Student: The target is bacterial ammonia monooxygenase: MSGFTRLSAVLEDADGKLFFGCPGCNMLHGLNVLNGLKPDWTWNGDAEKPKFSPSVLVTYRWGPEQAEVRCHSFAREGRIEFFSDCTHALAGKTVDLPSVEDY

The starting nanobody is: DVQLVESGGGLVQAGGSLRLSCAASGFTRLAFIMYWGRQAPGKGREWVSGIRVNTGATYYADSVKGRFTISRDNAKNTLYLQMNNLKPEDTALYYCARLDAGVPPVEYWGQGTQVTVSS

Modelled complex:
């Protein structure tokens, strides 16, 4: 239980990295915001409707074919906006940020 | 320090079984994905089986489907691979890996445990 501070239903802090859930990747994304580490993001300070700049790009390889997973998004106004270049089913869509408890 | 330590490898005859373990220590973050890979002599690394930590969903390469079972013990922070009906072509160095949340995601690898299947 320790190690995370719940800032809101959609946002957690661990060691100055802010975490939100990504329904496209089905994983948390943790951004350097308050810890002085790079690469870093600017946060609007709103835990309930967070906005982060710049955009968030996550890539990794998964599964037997080692296919690249690409998740490219903005988090703003309490929503996550996926660019069309995502490799997952939410590419080009905007959805509400989920509860971090789902992750 | 973050560590992944595999164990349970060994020499086994074809048709036999082994259970691999991967003990994780030093981790303070939720893992998102844990998986087993293997590397046979003269071949590249092959993804074998994975589990998504948040849902418990499991995935298998076609070559091991029906013979291998991945599982995880949250309380012990340990990943398992039960390998049944082993074949000589399963001979490889087996390693576990963990992909932690972050941007960019951070991936950790174990040193591996050798599995040798004789005919």
């Amino acid at each position: 239980m320790s190690g995370f501070t719940r800032l809101s239903a959609v946002l957690e802090d661990a060691d100055g990295k802010l975490f939100f859930g990504c329904p496209g990747c089905n994983m948390l994304h943790g951004l350097n915001v308050l810890n002085g580490l790079k690469p870093d993001w600017t946060w609007n300070g709103d835990a309930e409707k967070p906005k982060f700049s710049p955009s968030v790009l996550v890539t990794y390889r998964w599964g037997p074919e080692q296919a690249e997973v690409r998740c490219h998004s903005f988090a703003r106004e309490g929503r996550i906006e996926f660019f069309s270049d995502c490799t997952h089913a939410l590419a080009g869509k905007t959805v509400d940020l989920p509860s971090v408890e789902d992750y | 320090d973050v560590q992944l330590v595999e164990s349970g490898g060994g020499l086994v005859q074809a048709g036999g079984s082994l259970r691999l373990s991967c003990a994780a220590s030093g981790f303070t973050r939720l893992a998102f994905i844990m998986y087993w890979g293997r590397q046979a002599p003269g071949k590249g690394r092959e993804w074998v089986s994975g589990i998504r930590v948040n849902t418990g969903a499991t995935y298998y390469a076609d070559s091991v489907k029906g013979r291998f079972t991945i599982s995880r013990d949250n309380a012990k922070n340990t990943l398992y691979l039960q390998m049944n009906n082993l074949k000589p072509e399963d001979t490889a160095l087996y390693y576990c890996a963990r992909l932690d949340a972050g941007v960019p995601p951070v991936e950790y690898w174990g040193q591996g445990t050798q599995v040798t299947v004789s005919s």

Nothing here is measured; all structures and effects on binding are computed predictions.

The first round is I33L+Y35F+R52N. I33 rests on target Y60 and W62, Y35 has no steady contact, and R52 touches target W62 and hydrogen-bonds to the C25 backbone. Before I order this, is it predicted to hurt binding?

Tutor: No, it should help, and it becomes the parent sequence. L33 adds target M27 to its contacts, F35 reaches target W62, and N52 only grazes target C25 and N26. Elsewhere contacts shift, and binder V103 loses its backbone hydrogen bond with target G30. Better hydrophobic packing may explain the gain, but no single edit can be credited.

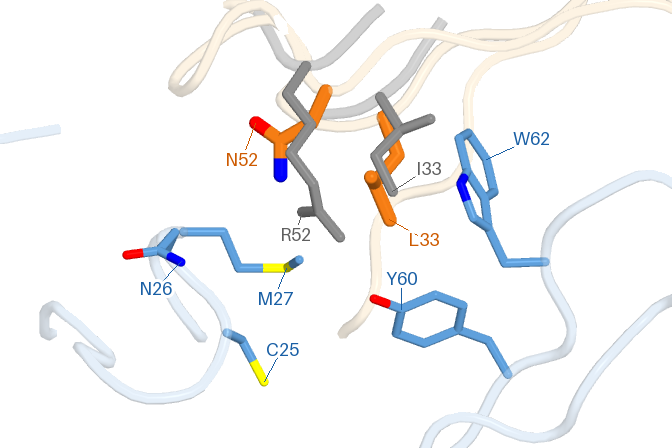
I33L and R52N near target C25, N26, M27, Y60 and W62, with old side chains gray, new ones orange and target residues blue. Dashes in these pictures mark polar contacts in a single prediction; the text counts only contacts that most of the models share.

Student: G50 skims target W62, and N52 skims target C25 and N26. Would G50E+N52E hurt the modelled grip?

Tutor: Yes, it would weaken predicted binding greatly. No reliable pose emerges; perhaps two acidic side chains are hard to bury here.

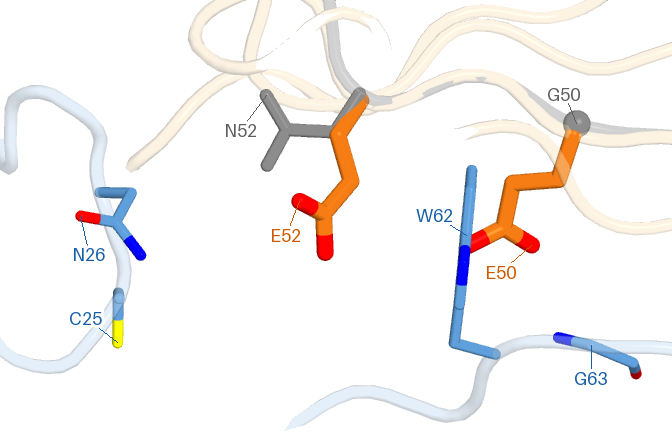
G50E+N52E laid onto the earlier pose, near target C25, N26 and W62.

Student: P104 touches target P39, while V106 has no steady partner. Does P104T+V106K show enhanced predicted affinity over the parent sequence?

Tutor: Yes, enhanced, and both edits carry forward. Neither new residue holds a steady target contact, so the contacts don't explain it.

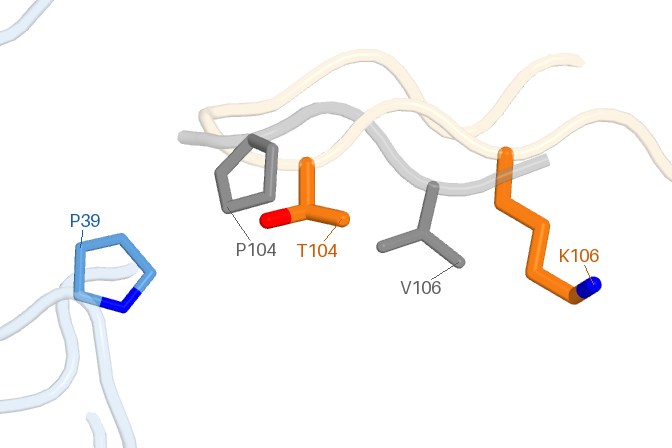
P104T+V106K, with target P39.

Student: L33 lies against target M27, Y60 and W62, and N52 brushes target C25 and N26. Before I order L33I+N52R, should I expect binding to suffer?

Tutor: Yes, severely, with no dependable pose. Both edits restore starting residues, suggesting that this parent sequence relies on L33, N52 or both.

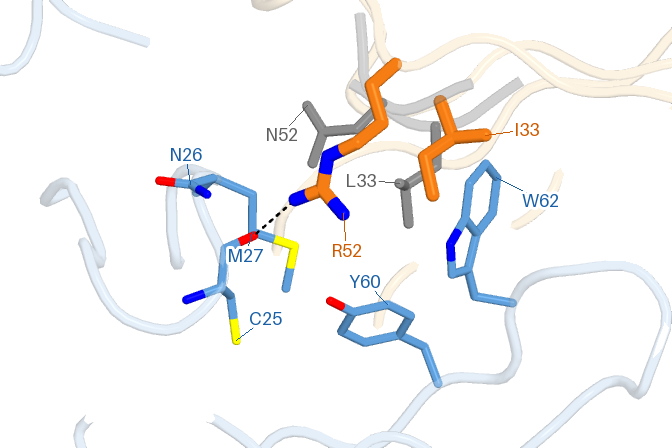
L33I+N52R near target C25, N26, M27, Y60 and W62.

Student: L33 has those same partners, N54 hydrogen-bonds to the target's N26 backbone, and Y59 leans on target W62. Would L33V+N54I+Y59F loosen the predicted grip?

Tutor: Yes, sharply, leaving the pose uncertain. Valine's shorter reach or the lost polar groups could be responsible.

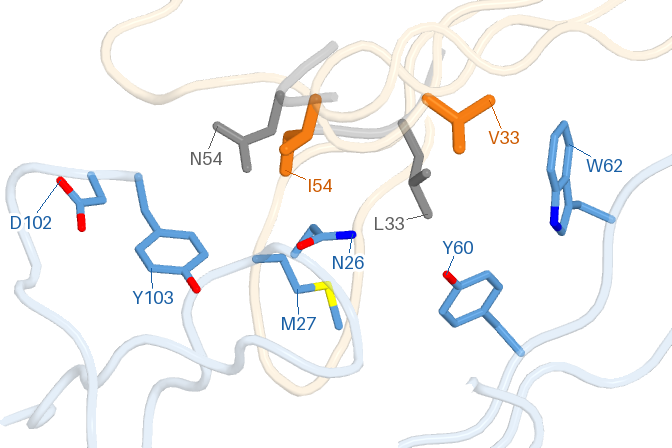
N54I and L33V near target N26, M27, Y60 and W62.

Student: N52F alone replaces that light touch on target C25 and N26. Is computed affinity enhanced?

Tutor: No, greatly diminished, and the binder can't be placed reliably. Position 52 matters despite its sparse contacts, possibly because there is little room for a ring.

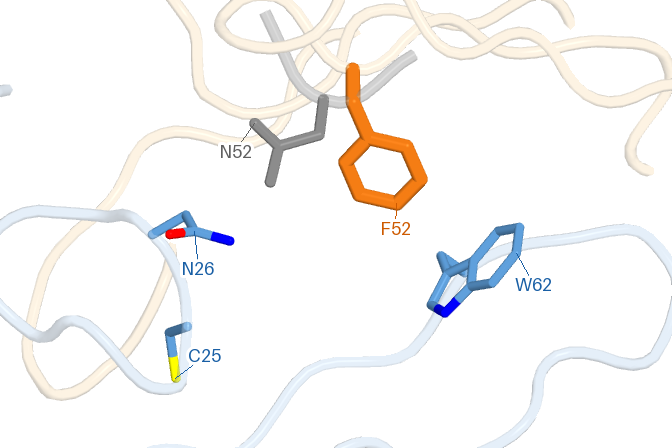
N52F near target C25, N26 and W62.

Student: N54Y replaces the asparagine bonded to the target's N26 backbone. Before it goes on the order sheet, does it hurt predicted binding?

Tutor: Yes, binding suffers in the model. The tyrosine lies against target N26 and Y103, but that packing apparently suits the site less than a compact amide does.

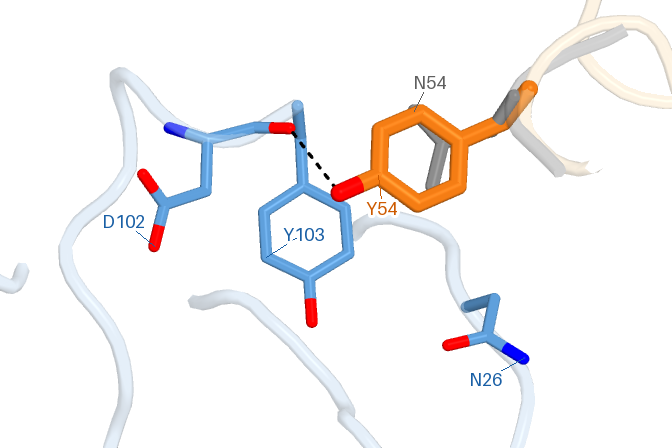
N54Y near target N26, D102 and Y103.

Student: R29 forms a salt bridge with target E12 and touches its F4 and L28. N54 bonds to target N26, and G102 grazes target V58 and T59. Would R29A+N54S+G102P hurt the modelled grip?

Tutor: Yes, badly. P102 gains backbone hydrogen bonds to target H29 and G30, but A29 has no steady contact, S54 loses the hydrogen bond, and binder F32 leaves target M27, L28 and Y103. Those losses probably outweigh the gains.

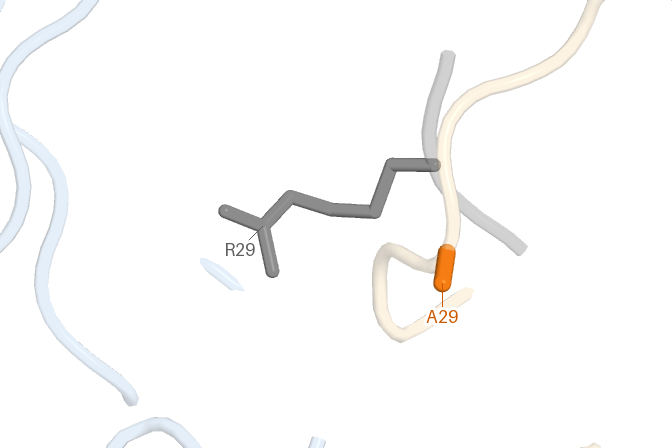
R29A, with the old binder laid onto the new pose.

Student: R29 pairs with target E12, N52 brushes target C25 and N26, and V103 sits on target W41. Does R29T+N52Y+V103Y enhance predicted affinity?

Tutor: No, it falls steeply, without a trustworthy pose. A ring at 52 echoes N52F, though the other edits may contribute.

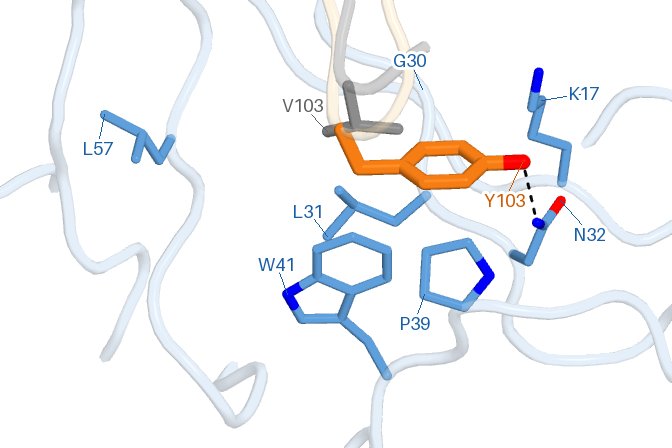
V103Y near target L31, P39 and W41.

Student: I51 only skims target W62, and P105 target T59. Before I order I51L+P105M, is it expected to hurt binding?

Tutor: Yes, a great deal. M105 settles against target M27, V58 and Y60, while binder F32 loses target L28 and Y103. The new packing may come at the expense of a more useful arrangement.

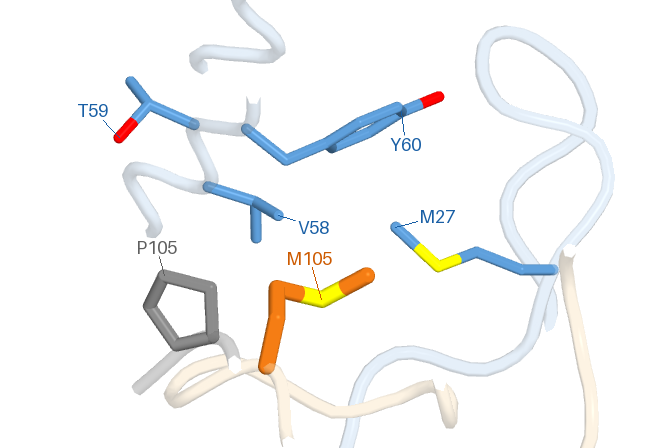
P105M near target M27, V58 and Y60.

Student: R29 bridges to target E12, and F32 covers target M27, L28 and Y103. Would R29Q+F32I weaken the predicted grip?

Tutor: Yes, drastically, and no clear pose remains. Losing the charge, the aromatic surface or both is a plausible cause.

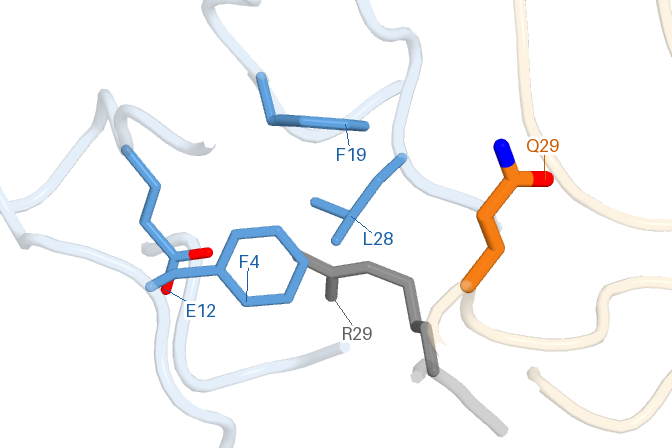
R29Q laid onto the earlier pose, near target F4, E12, F19 and L28.

Student: F32 and L33 share target M27, while L33 and Y59 share target W62. Does F32L+L33V+Y59I improve computed affinity?

Tutor: No, it is much diminished, with the placement unresolved. All three replacements are hydrophobic but smaller, so size and shape probably matter too.

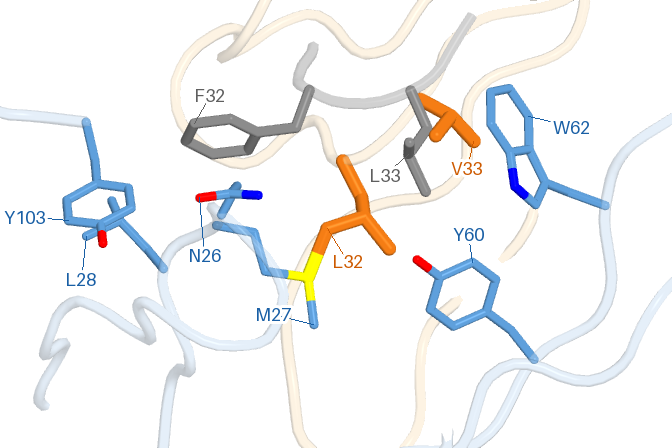
F32L and L33V near target M27, L28, Y60, W62 and Y103.

Student: N54I+V103Y changes the residues meeting the target's N26 backbone and W41. Before I order it, does predicted binding suffer?

Tutor: Yes, heavily, with no convincing pose. Isoleucine's side chain cannot hydrogen-bond, and tyrosine may be too bulky beside target W41.

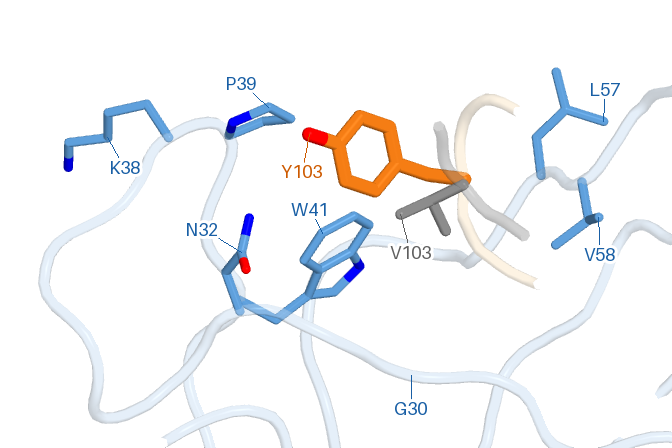
V103Y near target P39, W41 and V58.

Student: F32 rests on target M27, L28 and Y103, G50 grazes target W62, and G102 grazes target V58 and T59. Would F32N+G50D+G102F hurt the modelled grip?

Tutor: Yes, severely, and the pose is in doubt. Asparagine probably gives up hydrophobic packing, while replacing glycines may crowd the interface or strain the backbone.

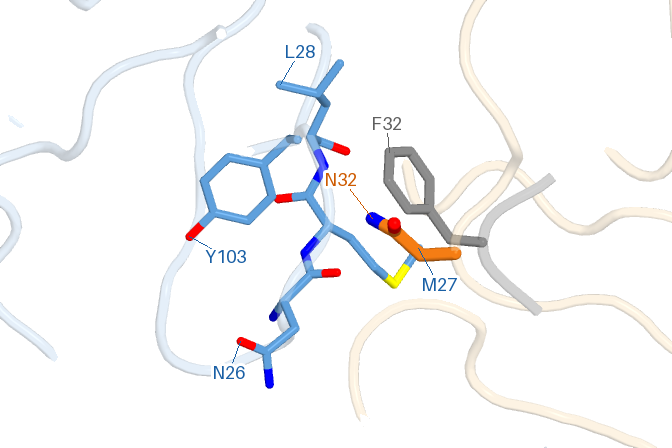
F32N near target M27, L28 and Y103.

Student: T55 sits against target N26. Does T55S show enhanced predicted affinity over the parent sequence?

Tutor: Yes, enhanced, so it joins the parent sequence. S55 keeps that contact, and binder N52 now hydrogen-bonds to the backbone of target C25 and N26. Dropping a methyl group may let CDR2 settle closer.

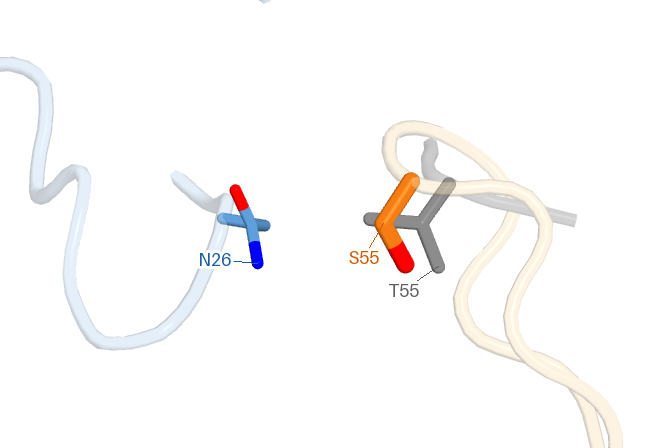
T55S beside target N26.

Student: F35 touches target W62, N54 now rests on target Y103, and S55 on target N26. Before I order F35L+N54T+S55H, is it predicted to hurt binding?

Tutor: Yes, greatly, with no reliable placement. Histidine may crowd the spot where serine fits, and leucine may cover target W62 less well.

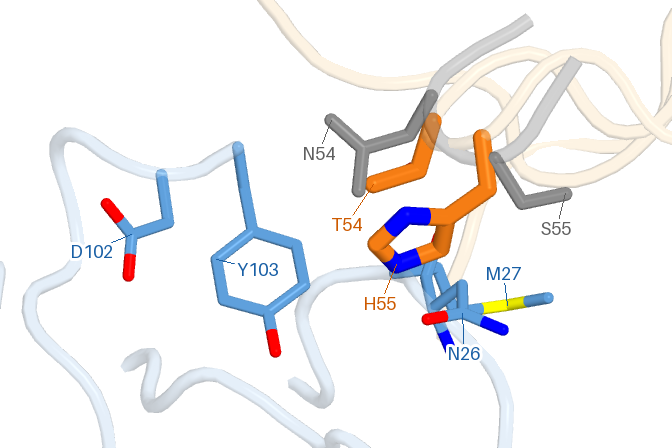
N54T and S55H laid onto the earlier pose, near target N26 and Y103.

Student: N52 bonds to target C25 and N26, Y59 touches target W62, and L99 touches target Y60 and W62. Would N52S+Y59K+L99V weaken the predicted grip?

Tutor: Yes, by a wide margin. V99 keeps both partners, but S52 loses the hydrogen bonds, K59 shifts to target G63 and P64, and binder F32 leaves target M27 and L28. New contacts nearby apparently don't compensate.

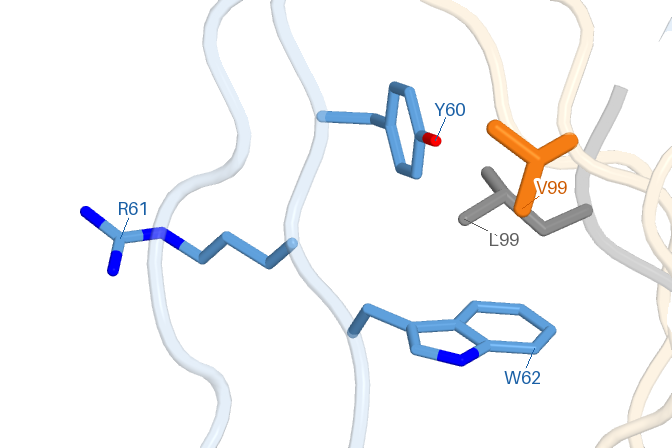
L99V near target Y60, R61 and W62.

Student: Which design comes out best?

Tutor: The one carrying I33L+Y35F+R52N+T55S+P104T+V106K, predicted to bind far better than the start: DVQLVESGGGLVQAGGSLRLSCAASGFTRLAFLMFWGRQAPGKGREWVSGINVNSGATYYADSVKGRFTISRDNAKNTLYLQMNNLKPEDTALYYCARLDAGVTPKEYWGQGTQVTVSS

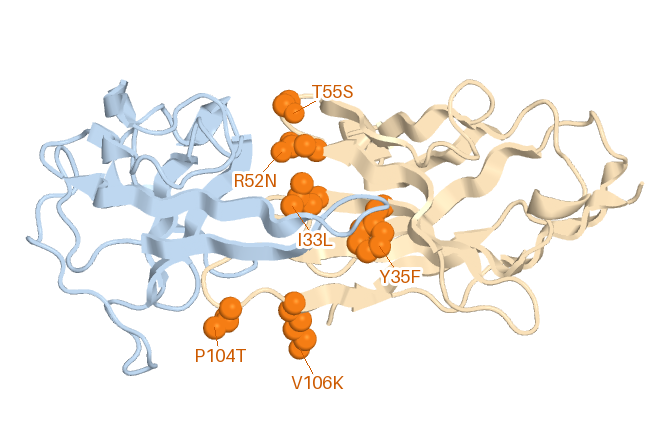
The final complex, with the target pale blue, the binder pale orange and side chains that differ from the start as orange spheres.

Student: What does this target want from a binder?

Tutor: The predictions favor well-fitted hydrophobic and aromatic side chains. Binder L33, F35, W47, Y59 and L99 surround target W62, with L33 and L99 also meeting target Y60. Binder F32 covers target M27, L28 and Y103, V103 meets target W41, and R29 offers a positive charge to target E12. Support for these comes from contacts and combined edits, so their individual worth is uncertain.

The single edits speak more clearly: near target C25 and N26, the predictions favor compact polar residues, with asparagine at binder 52 and 54 and serine at 55. They disfavor rings at 52 or 54 and, less directly, acids at 50, tyrosine at 103, smaller residues in the hydrophobic cluster, and new contacts that pull F32 from its partners.